The surface we are looking at is a helical face of a DUF4296 domain-containing protein from Flavobacterium. One stretch of it offers tyrosines and a leucine among charged side chains, and another is lined with small serines and alanines. A nanobody covers both, using its three CDR loops and a little of its framework.

Here is the target: MKKIFAFVVLFFAFTMNSFAQQEEVREEIALLAKSDAKEITEYLELGDTELSDFYRLFYYKHDELSKSTNEERKAVISKSVKASIEASITPDKLKKLNTNPKLFKKLTH

And here is the starting nanobody: QVQLVESGGGLVQAGGSLRLSCAASGSTSSIITMGWYRQAPGKQRELVAAIFYNGVIEYADSVKGRFTLSRDNAKNTVYLQMNSLKPEDTAVYYCNVYDLRDYWGQGTQVTVSS

Predicted structure:
């Protein structure tokens, strides 16, 4: 009886600790995505609609990179994010972004 | 929550064609990507094709030019047209939706005989 109760209590404690770790990872991804989205929208002088769209794109990037253990998969993620950035901004904004390759690399990796 | 219903797949001779379908239901208004992954025996699951919310489509290099991904927004459905199939395309094909996490279909077997 007491051994079964102690096992159940340890199981619940483990489950709650796992939930806290998942929440911490999701919070970190959200912060990274917000930072990337703020950086591109401020640099290119974009508005709130673009900020929201870029937050979703960069959340995808950071989440997928955090789960990836394969360099080929990481390259596909980076290529897909780059293509989405290029499709989401006007040609003059893309030209401006291309003059800052350090930033562009940071946003795609 | 997103639920996925896959259809299509089957056995086809090399050079043949198949069309896969995946309909998404539930909370679909914020979907970031929809598409297809595949997993061959002894290999890791790999991207085949995905469409982003902004309409950008990405293909794996190995299928580019042979496979076409399309989306019917009214039905929240993506289609994978697979042409010029090769034995190396043999795999379980999984529908995937990403909306802050991955949602997966049950998978459908595609077998390409030589």
């Amino acid at each position: 009886m007491k051994k079964i109760f102690a096992f159940v209590v340890l199981f619940f404690a483990f489950t709650m600790n796992s939930f806290a770790q998942q929440e911490e990872v999701r919070e970190e991804i959200a912060l990274l995505a917000k930072s990337d989205a703020k950086e591109i929208t401020e640099y290119l002088e974009l508005g709130d609609t673009e900020l929201s769209d870029f937050y979703r794109l960069f959340y995808y990037k950071h989440d997928e990179l955090s789960k990836s253990t394969n360099e080929e998969r990481k390259a596909v993620i980076s290529k897909s994010v780059k293509a989405s950035i290029e499709a989401s901004i006007t040609p003059d904004k893309l030209k401006k972004l291309n003059t800052n390759p350090k930033l562009f690399k940071k946003l795609t990796h | 929550q997103v639920q996925l219903v896959e259809s299509g797949g089957g056995l086809v001779q090399a050079g043949g064609s198949l069309r896969l379908s995946c309909a998404a239901s539930g909370s679909t208004s914020s979907i970031i990507t929809m598409g297809w992954y595949r997993q061959a025996p002894g290999k890791q699951r790999e991207l085949v094709a995905a469409i982003f919310y902004n309409g950008v489509i990405e293909y794996a290099d190995s299928v580019k030019g042979r496979f076409t991904l399309s989306r019917d927004n009214a039905k929240n459905t993506v289609y994978l047209q697979m042409n010029s199939l090769k034995p190396e395309d043999t795999a379980v094909y999984y529908c995937n939706v990403y909306d802050l996490r991955d949602y997966w279909g049950q998978g459908t077997q595609v077998t390409v005989s030589s």

Every structure and every change in binding we discuss is computed, and none is measured. Residues are numbered sequentially along each chain, with no antibody numbering scheme. Substitutions are always in the binder, and each variant is built on the working design, meaning the best one so far.

## Variant 1: F52->K

Introduced into the starting design, F52->K produces a large predicted loss in binding. F52, in CDR2, rests against the target's L57, Y60 and S80. With lysine there, the nanobody has no reliable placement, plausibly because a charge now faces a largely nonpolar patch. We keep the phenylalanine.

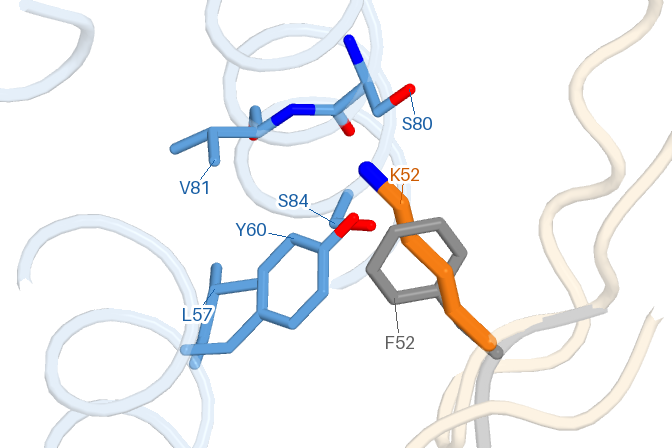
F52->K is laid onto the earlier pose, with the old side chain gray, the new one orange, and target residues L57, Y60, S80, V81 and S84 blue. Dashes in these pictures mark polar contacts in a single prediction; the text follows the consensus of the predictions, so the two can differ.

## Variant 2: F52->N

Relative to the working design, F52->N greatly weakens the modelled association. Again no dependable pose emerges. Asparagine is neutral, so charge cannot be the whole story at this position. A short, polar amide probably cannot replace the broad ring against the target's L57 and Y60.

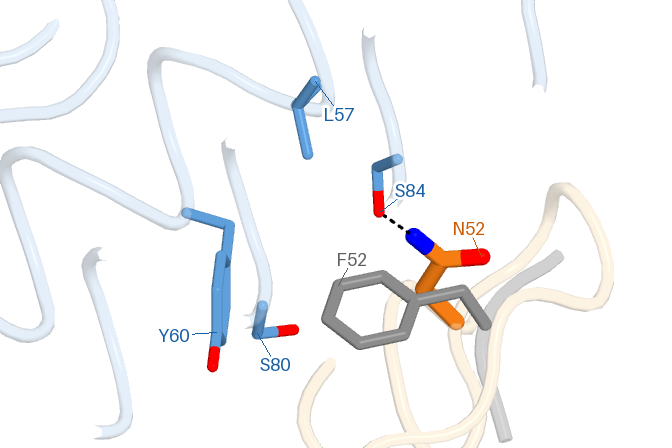
F52->N is shown with target residues L57, Y60, S80 and S84.

## Variant 3: I32->L

With I32->L, predicted binding goes up. In CDR1, isoleucine leans on the target's R56, while leucine keeps that contact and also reaches L57 and Y60. The two side chains are the same size, but leucine branches farther from the backbone, which seems to fit this patch better. We carry L32 forward.

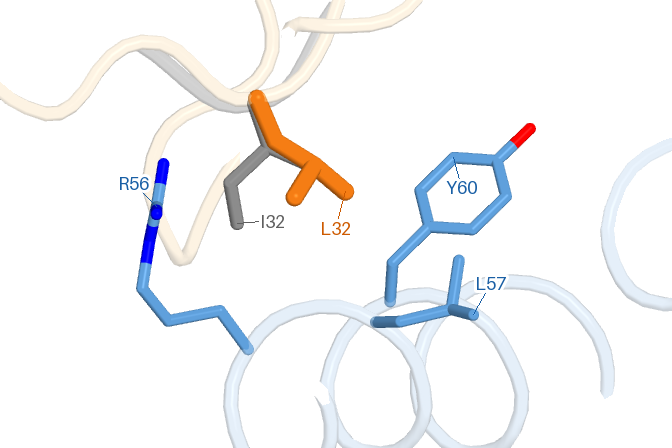
I32->L appears beside target residues R56, L57 and Y60.

## Variant 4: L100->P

Here is the prediction for L100->P: binding is sharply down. L100, in CDR3, lies against the target's Y59 and makes a backbone hydrogen bond to its R26. Proline restricts the backbone and has no amide hydrogen, so it may distort the loop, though the resulting complex is too uncertain to show this. L100 stays.

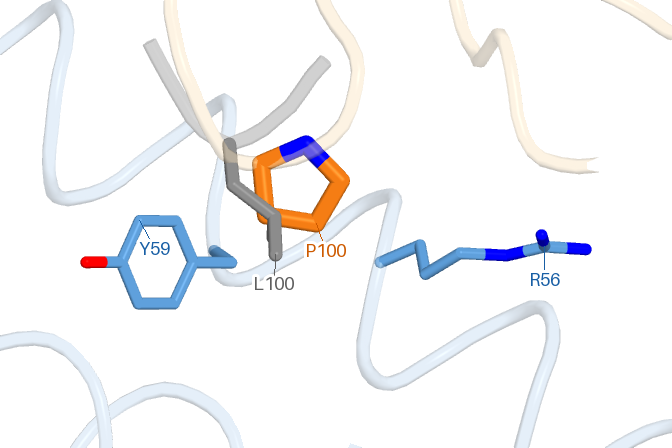
L100->P is drawn with target residues R56 and Y59.

## Variant 5: F52->Y/L100->F

Relative to the working design, F52->Y/L100->F is expected to bind far worse. The original side chains meet the target's L57, Y60 and S80 from CDR2 and its Y59 from CDR3, whereas the variant cannot be placed with confidence. Either the added hydroxyl or the new ring could crowd the interface, and this pair cannot tell us which. We take neither.

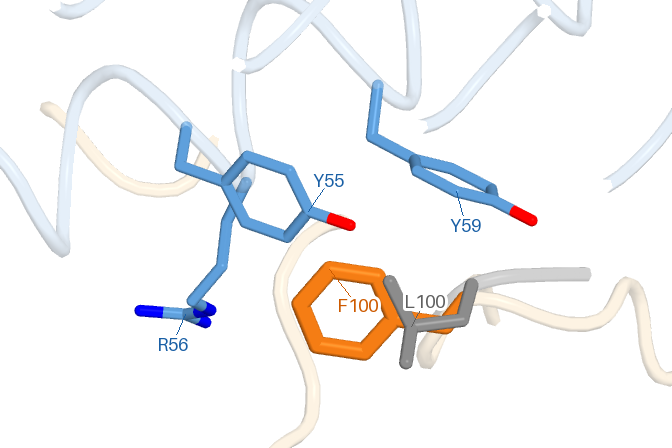
L100->F is laid onto the earlier pose, near target residues Y55, R56 and Y59.

## Variant 6: N54->V

Against the target, the N54->V variant is predicted to perform far better than the working design. In CDR2, asparagine hydrogen-bonds to the target's S88 and to the backbone of its S84. Valine gives up those bonds and nestles against S84 and A87.

Why would that trade pay? A polar group must shed water to bond with a partner, so its net contribution can be small. A compact nonpolar side chain probably gains more by covering these small residues. V54 joins the working design.

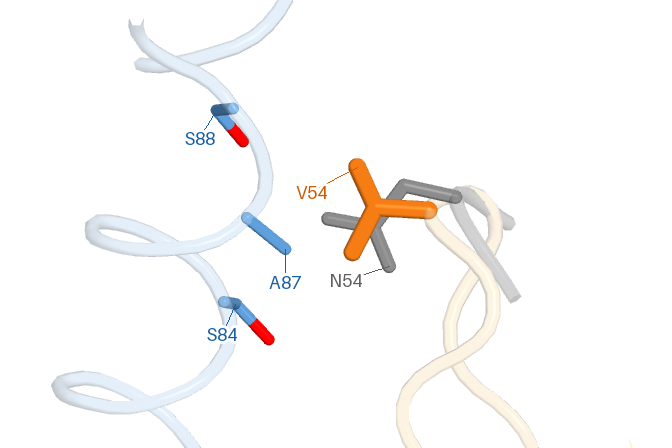
N54->V is shown with target residues S84, A87 and S88.

## Variant 7: S30->W/Y98->W

Introduced into the working design, S30->W/Y98->W produces a large loss in computed binding. S30, in CDR1, touches the target's R56. Y98, in CDR3, lies against the target's Y60 and D63 and hydrogen-bonds to that aspartate. The variant has no trustworthy pose. Bulk at either site, or loss of the tyrosine hydroxyl, could be responsible, and we drop both substitutions.

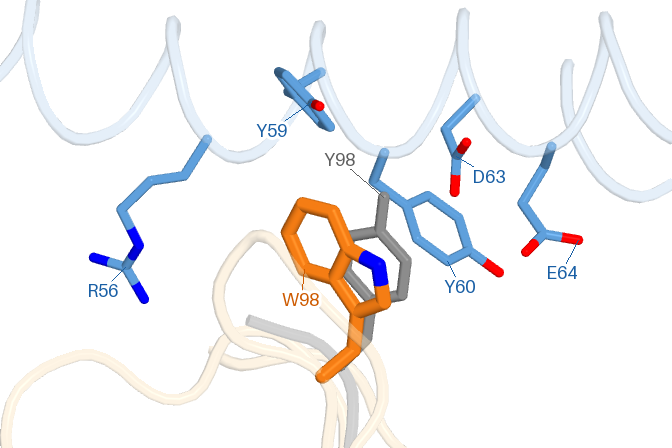
Y98->W appears among target residues R56, Y59, Y60, D63 and E64.

## Variant 8: F52->L

F52->L greatly weakens the predicted association. Leucine still meets the target's S80 but loses L57 and Y60. The binder's K64 also moves away from the target's like-charged K79, yet any relief there is not enough. Being nonpolar is apparently insufficient at position 52, where the reach and flat face of the ring seem to matter. F52 remains.

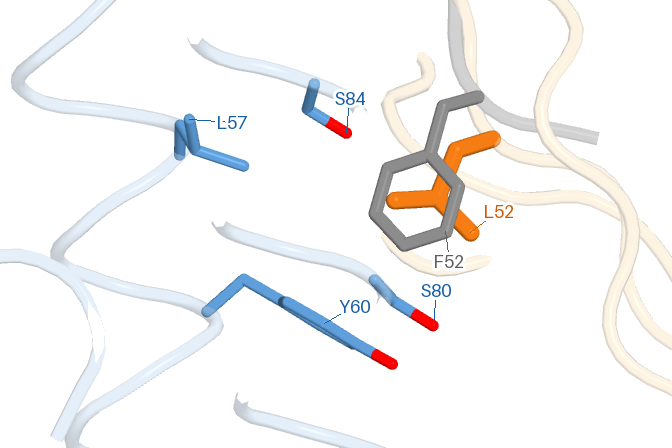
F52->L is drawn with target residues L57, Y60, S80 and S84.

## Variant 9: V56->T

With V56->T, modelled binding goes down. Both side chains at this CDR2 position sit against the target's A83, so the contacts alone do not explain the loss. Threonine has nearly the shape of valine, with a hydroxyl replacing a methyl, and partly burying that hydroxyl against alanine may be costly. We keep valine.

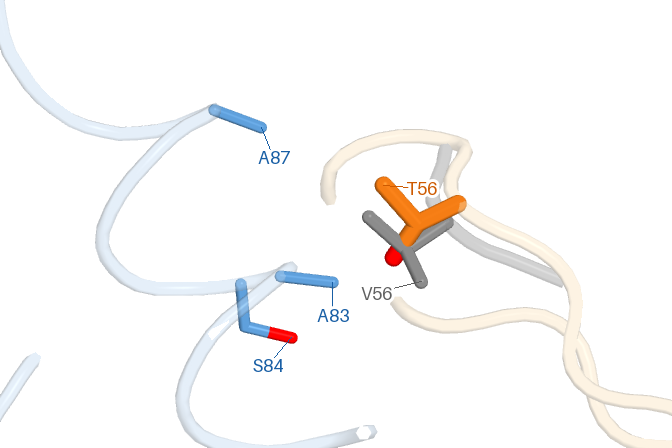
V56->T is shown beside target residues A83, S84 and A87.

## Variant 10: V54->L/L100->I

For V54->L/L100->I, the prediction is that binding is far down. In the working design, V54 fits against the target's S84 and A87, and L100 against its R56 and Y59. The substitutions look conservative, yet they leave no convincing bound arrangement. Shape probably matters at one or both sites, and we adopt neither change.

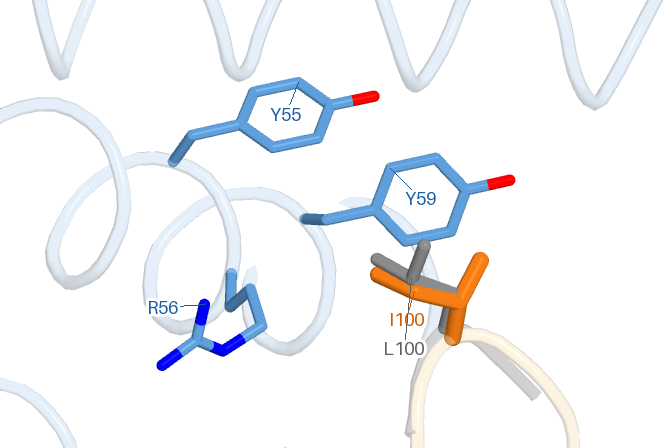
L100->I appears with target residues Y55, R56 and Y59.

## Variant 11: S30->G

Relative to the working design, S30->G is expected to bind about the same. Serine rests on the target's R56, whereas glycine only grazes it. That suggests the serine side chain contributes little. With nothing gained, we stay with S30.

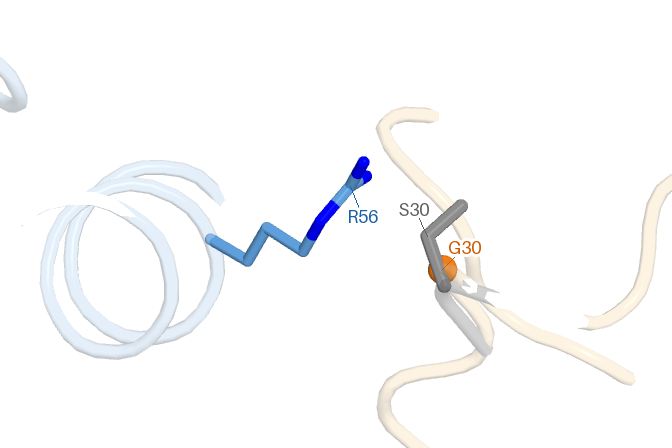
S30->G is drawn next to target residue R56.

## Variant 12: L32->Q

The L32->Q variant is predicted to perform far worse than the working design. Glutamine keeps the target's Y60 but loses R56 and L57. Elsewhere, the binder's T33 gains contact with that tyrosine, and its D61 comes near the target's E72, another negative charge. An amide may be poorly accommodated where leucine sits, and the repulsion could add to the cost. L32 stays.

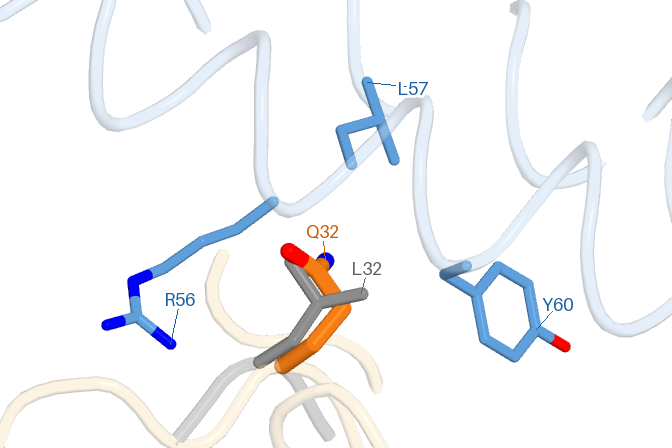
L32->Q is shown with target residues R56, L57 and Y60.

## Variant 13: Y53->R/Y98->V

Introduced together, Y53->R/Y98->V produce a large predicted loss in binding. The binder's Y53, in CDR2, only brushes the target's D53, while Y98 is well engaged with the target's Y60 and D63. Valine can supply neither the ring nor the hydrogen bond, which makes it a suspect. But the new pose is unreliable and the arginine arrives with it, so the cause stays open. Both tyrosines remain.

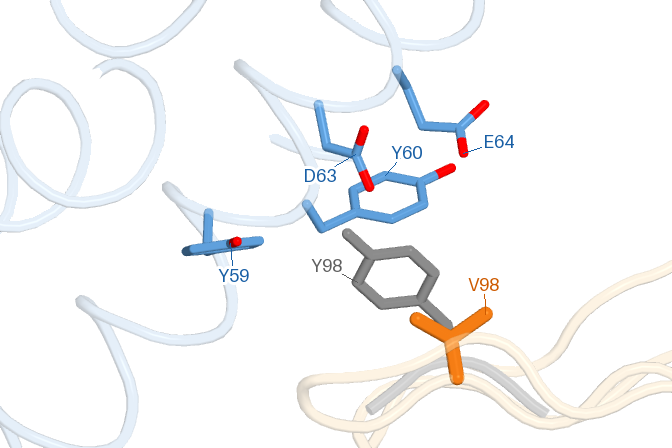
Y98->V is laid onto the earlier pose, with target residues Y59, Y60, D63 and E64.

## Variant 14: L32->I/F52->L

Relative to the working design, L32->I/F52->L weakens the computed association. I32 touches the target's R56 and Y60, and L52 only its S80, so neither now covers the target's L57.

Meanwhile, the binder's T33 meets the target's Y60, the binder's Y53 hydrogen-bonds to the target's S88, and the binder's K64 leaves the target's K79. These shifts may explain why the loss is milder than with F52->L alone. The working design is unchanged.

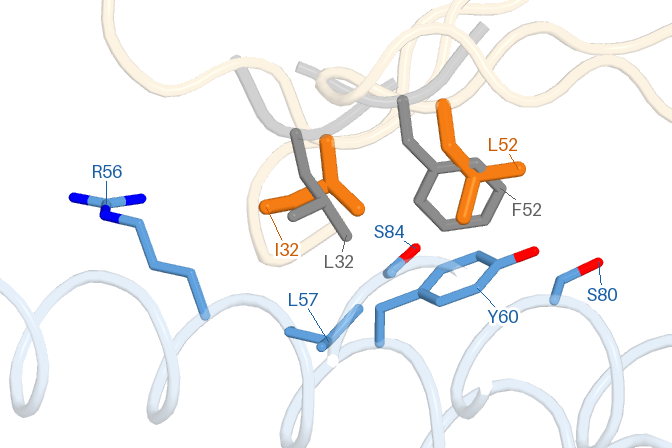
L32->I/F52->L appears with target residues R56, L57, Y60, S80 and S84.

## Variant 15: L100->F/D102->K

With L100->F/D102->K, predicted binding goes up. In CDR3, phenylalanine keeps leucine's contacts with the target's R56 and Y59 and extends to its Y55. The binder's D102 forms a salt bridge with the target's K67 but sits close to the target's negatively charged E64. Lysine gives up that bridge and pairs with E64 instead. In CDR1, I31 gains a backbone hydrogen bond to the target's R56 as S30 stops leaning on it.

Broader packing and better charge matching are both plausible causes, and we cannot divide the credit. We do learn that F100 can be accommodated, which casts suspicion on the tyrosine in F52->Y/L100->F. We carry both F100 and K102 forward.

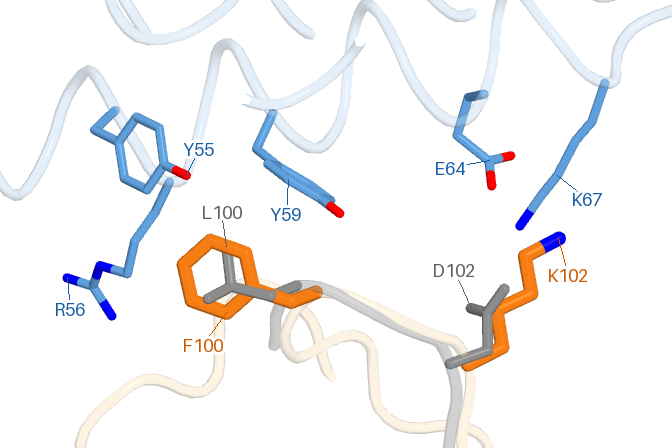
L100->F/D102->K is shown with target residues Y55, R56, Y59, E64 and K67.

## Variant 16: S30->F/Y53->S

Here is the prediction for S30->F/Y53->S: binding is steeply down. In the working design, S30 makes a backbone hydrogen bond to the target's R56, and Y53 skims the target's D53 and R56. The variant sits differently, with F30 just reaching the target's S84 and S53 just reaching its S80. Because the whole nanobody has moved, we cannot assign the loss to either substitution, and we keep neither.

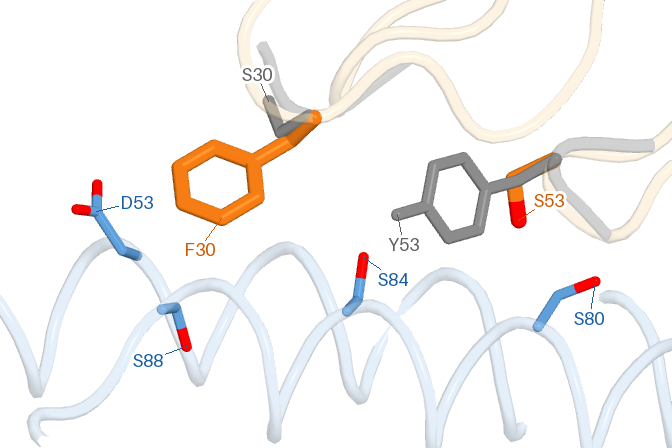
S30->F/Y53->S is drawn with the old binder laid onto the new pose, near target residues D53, S80, S84 and S88.

## Variant 17: L32->N

Relative to the working design, L32->N is expected to bind far worse. Leucine fits closely against the target's R56, L57 and Y60, and asparagine makes only glancing contact with them. As with glutamine, an amide seems poorly suited to this spot. We keep leucine.

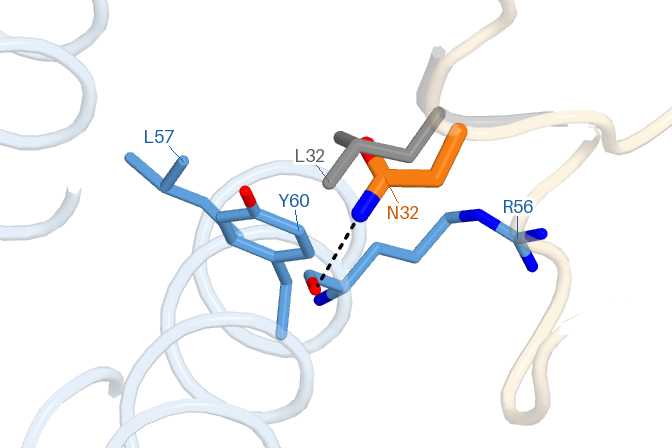
L32->N appears beside target residues R56, L57 and Y60.

## Variant 18: L32->T

Against the target, the L32->T variant is predicted to perform on par with the working design. Threonine retains only the target's Y60, but other binder residues adjust. T33 also meets that tyrosine, Y53 settles against the target's R56, and S29 takes over from S30 in making a backbone hydrogen bond to that arginine. These gains may offset the lost packing, so polarity alone does not rule out a residue here. L32 stays.

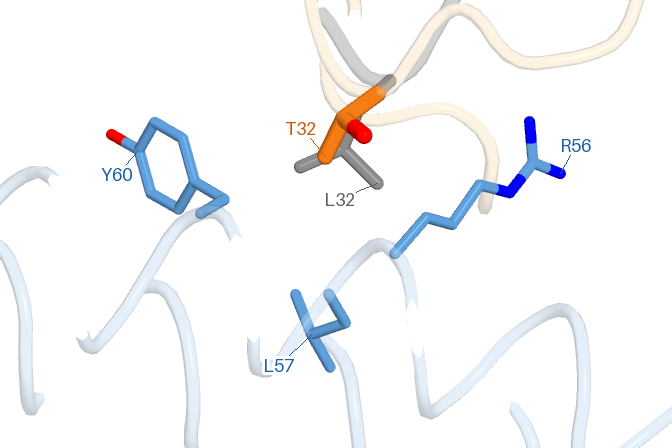
L32->T is shown with target residues R56, L57 and Y60.

## What this target wants

The best design overall carries I32->L/N54->V/L100->F/D102->K. It has a confidently modelled interface and is predicted to bind far better than the start.

Here is its sequence: QVQLVESGGGLVQAGGSLRLSCAASGSTSSILTMGWYRQAPGKQRELVAAIFYVGVIEYADSVKGRFTLSRDNAKNTVYLQMNSLKPEDTAVYYCNVYDFRKYWGQGTQVTVSS

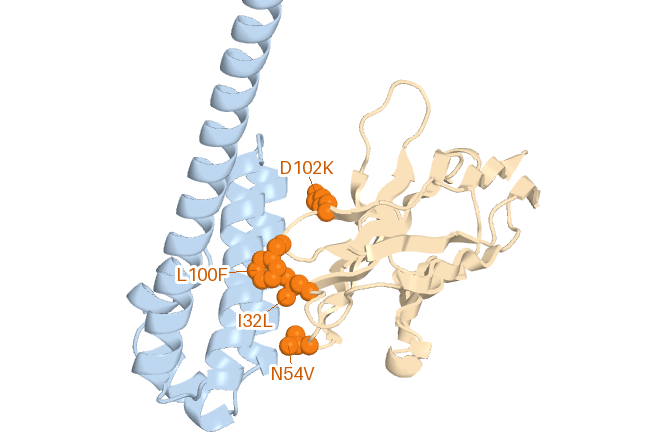
The whole final complex shows the target in pale blue and the binder in pale orange, with side chains that differ from the start as orange spheres.

At the center, the predictions favor covering the target's L57 and Y60 with the binder's F52 and L32. Every replacement tried at 52 comes with a loss. At 32, leucine beats isoleucine and threonine is tolerated, but the amides fare badly. Over the target's A83, S84 and A87, the predictions favor compact nonpolar side chains, with valine at binder positions 54 and 56, even at the price of hydrogen bonds.

In CDR3, the favored arrangement has Y98 bonded to the target's D63, F100 across its Y55, R56 and Y59, and K102 paired with its E64, although the support for these comes from paired substitutions. CDR1 holds the target's R56 through backbone hydrogen bonds, and the binder's E58, never varied, meets the target's R73, V76 and S80.

The predictions argue against giving up F52, making either CDR2 valine polar, or putting proline at 100. They also suggest caution about replacing Y98 or placing a large aromatic at binder position 30, though neither is tested alone.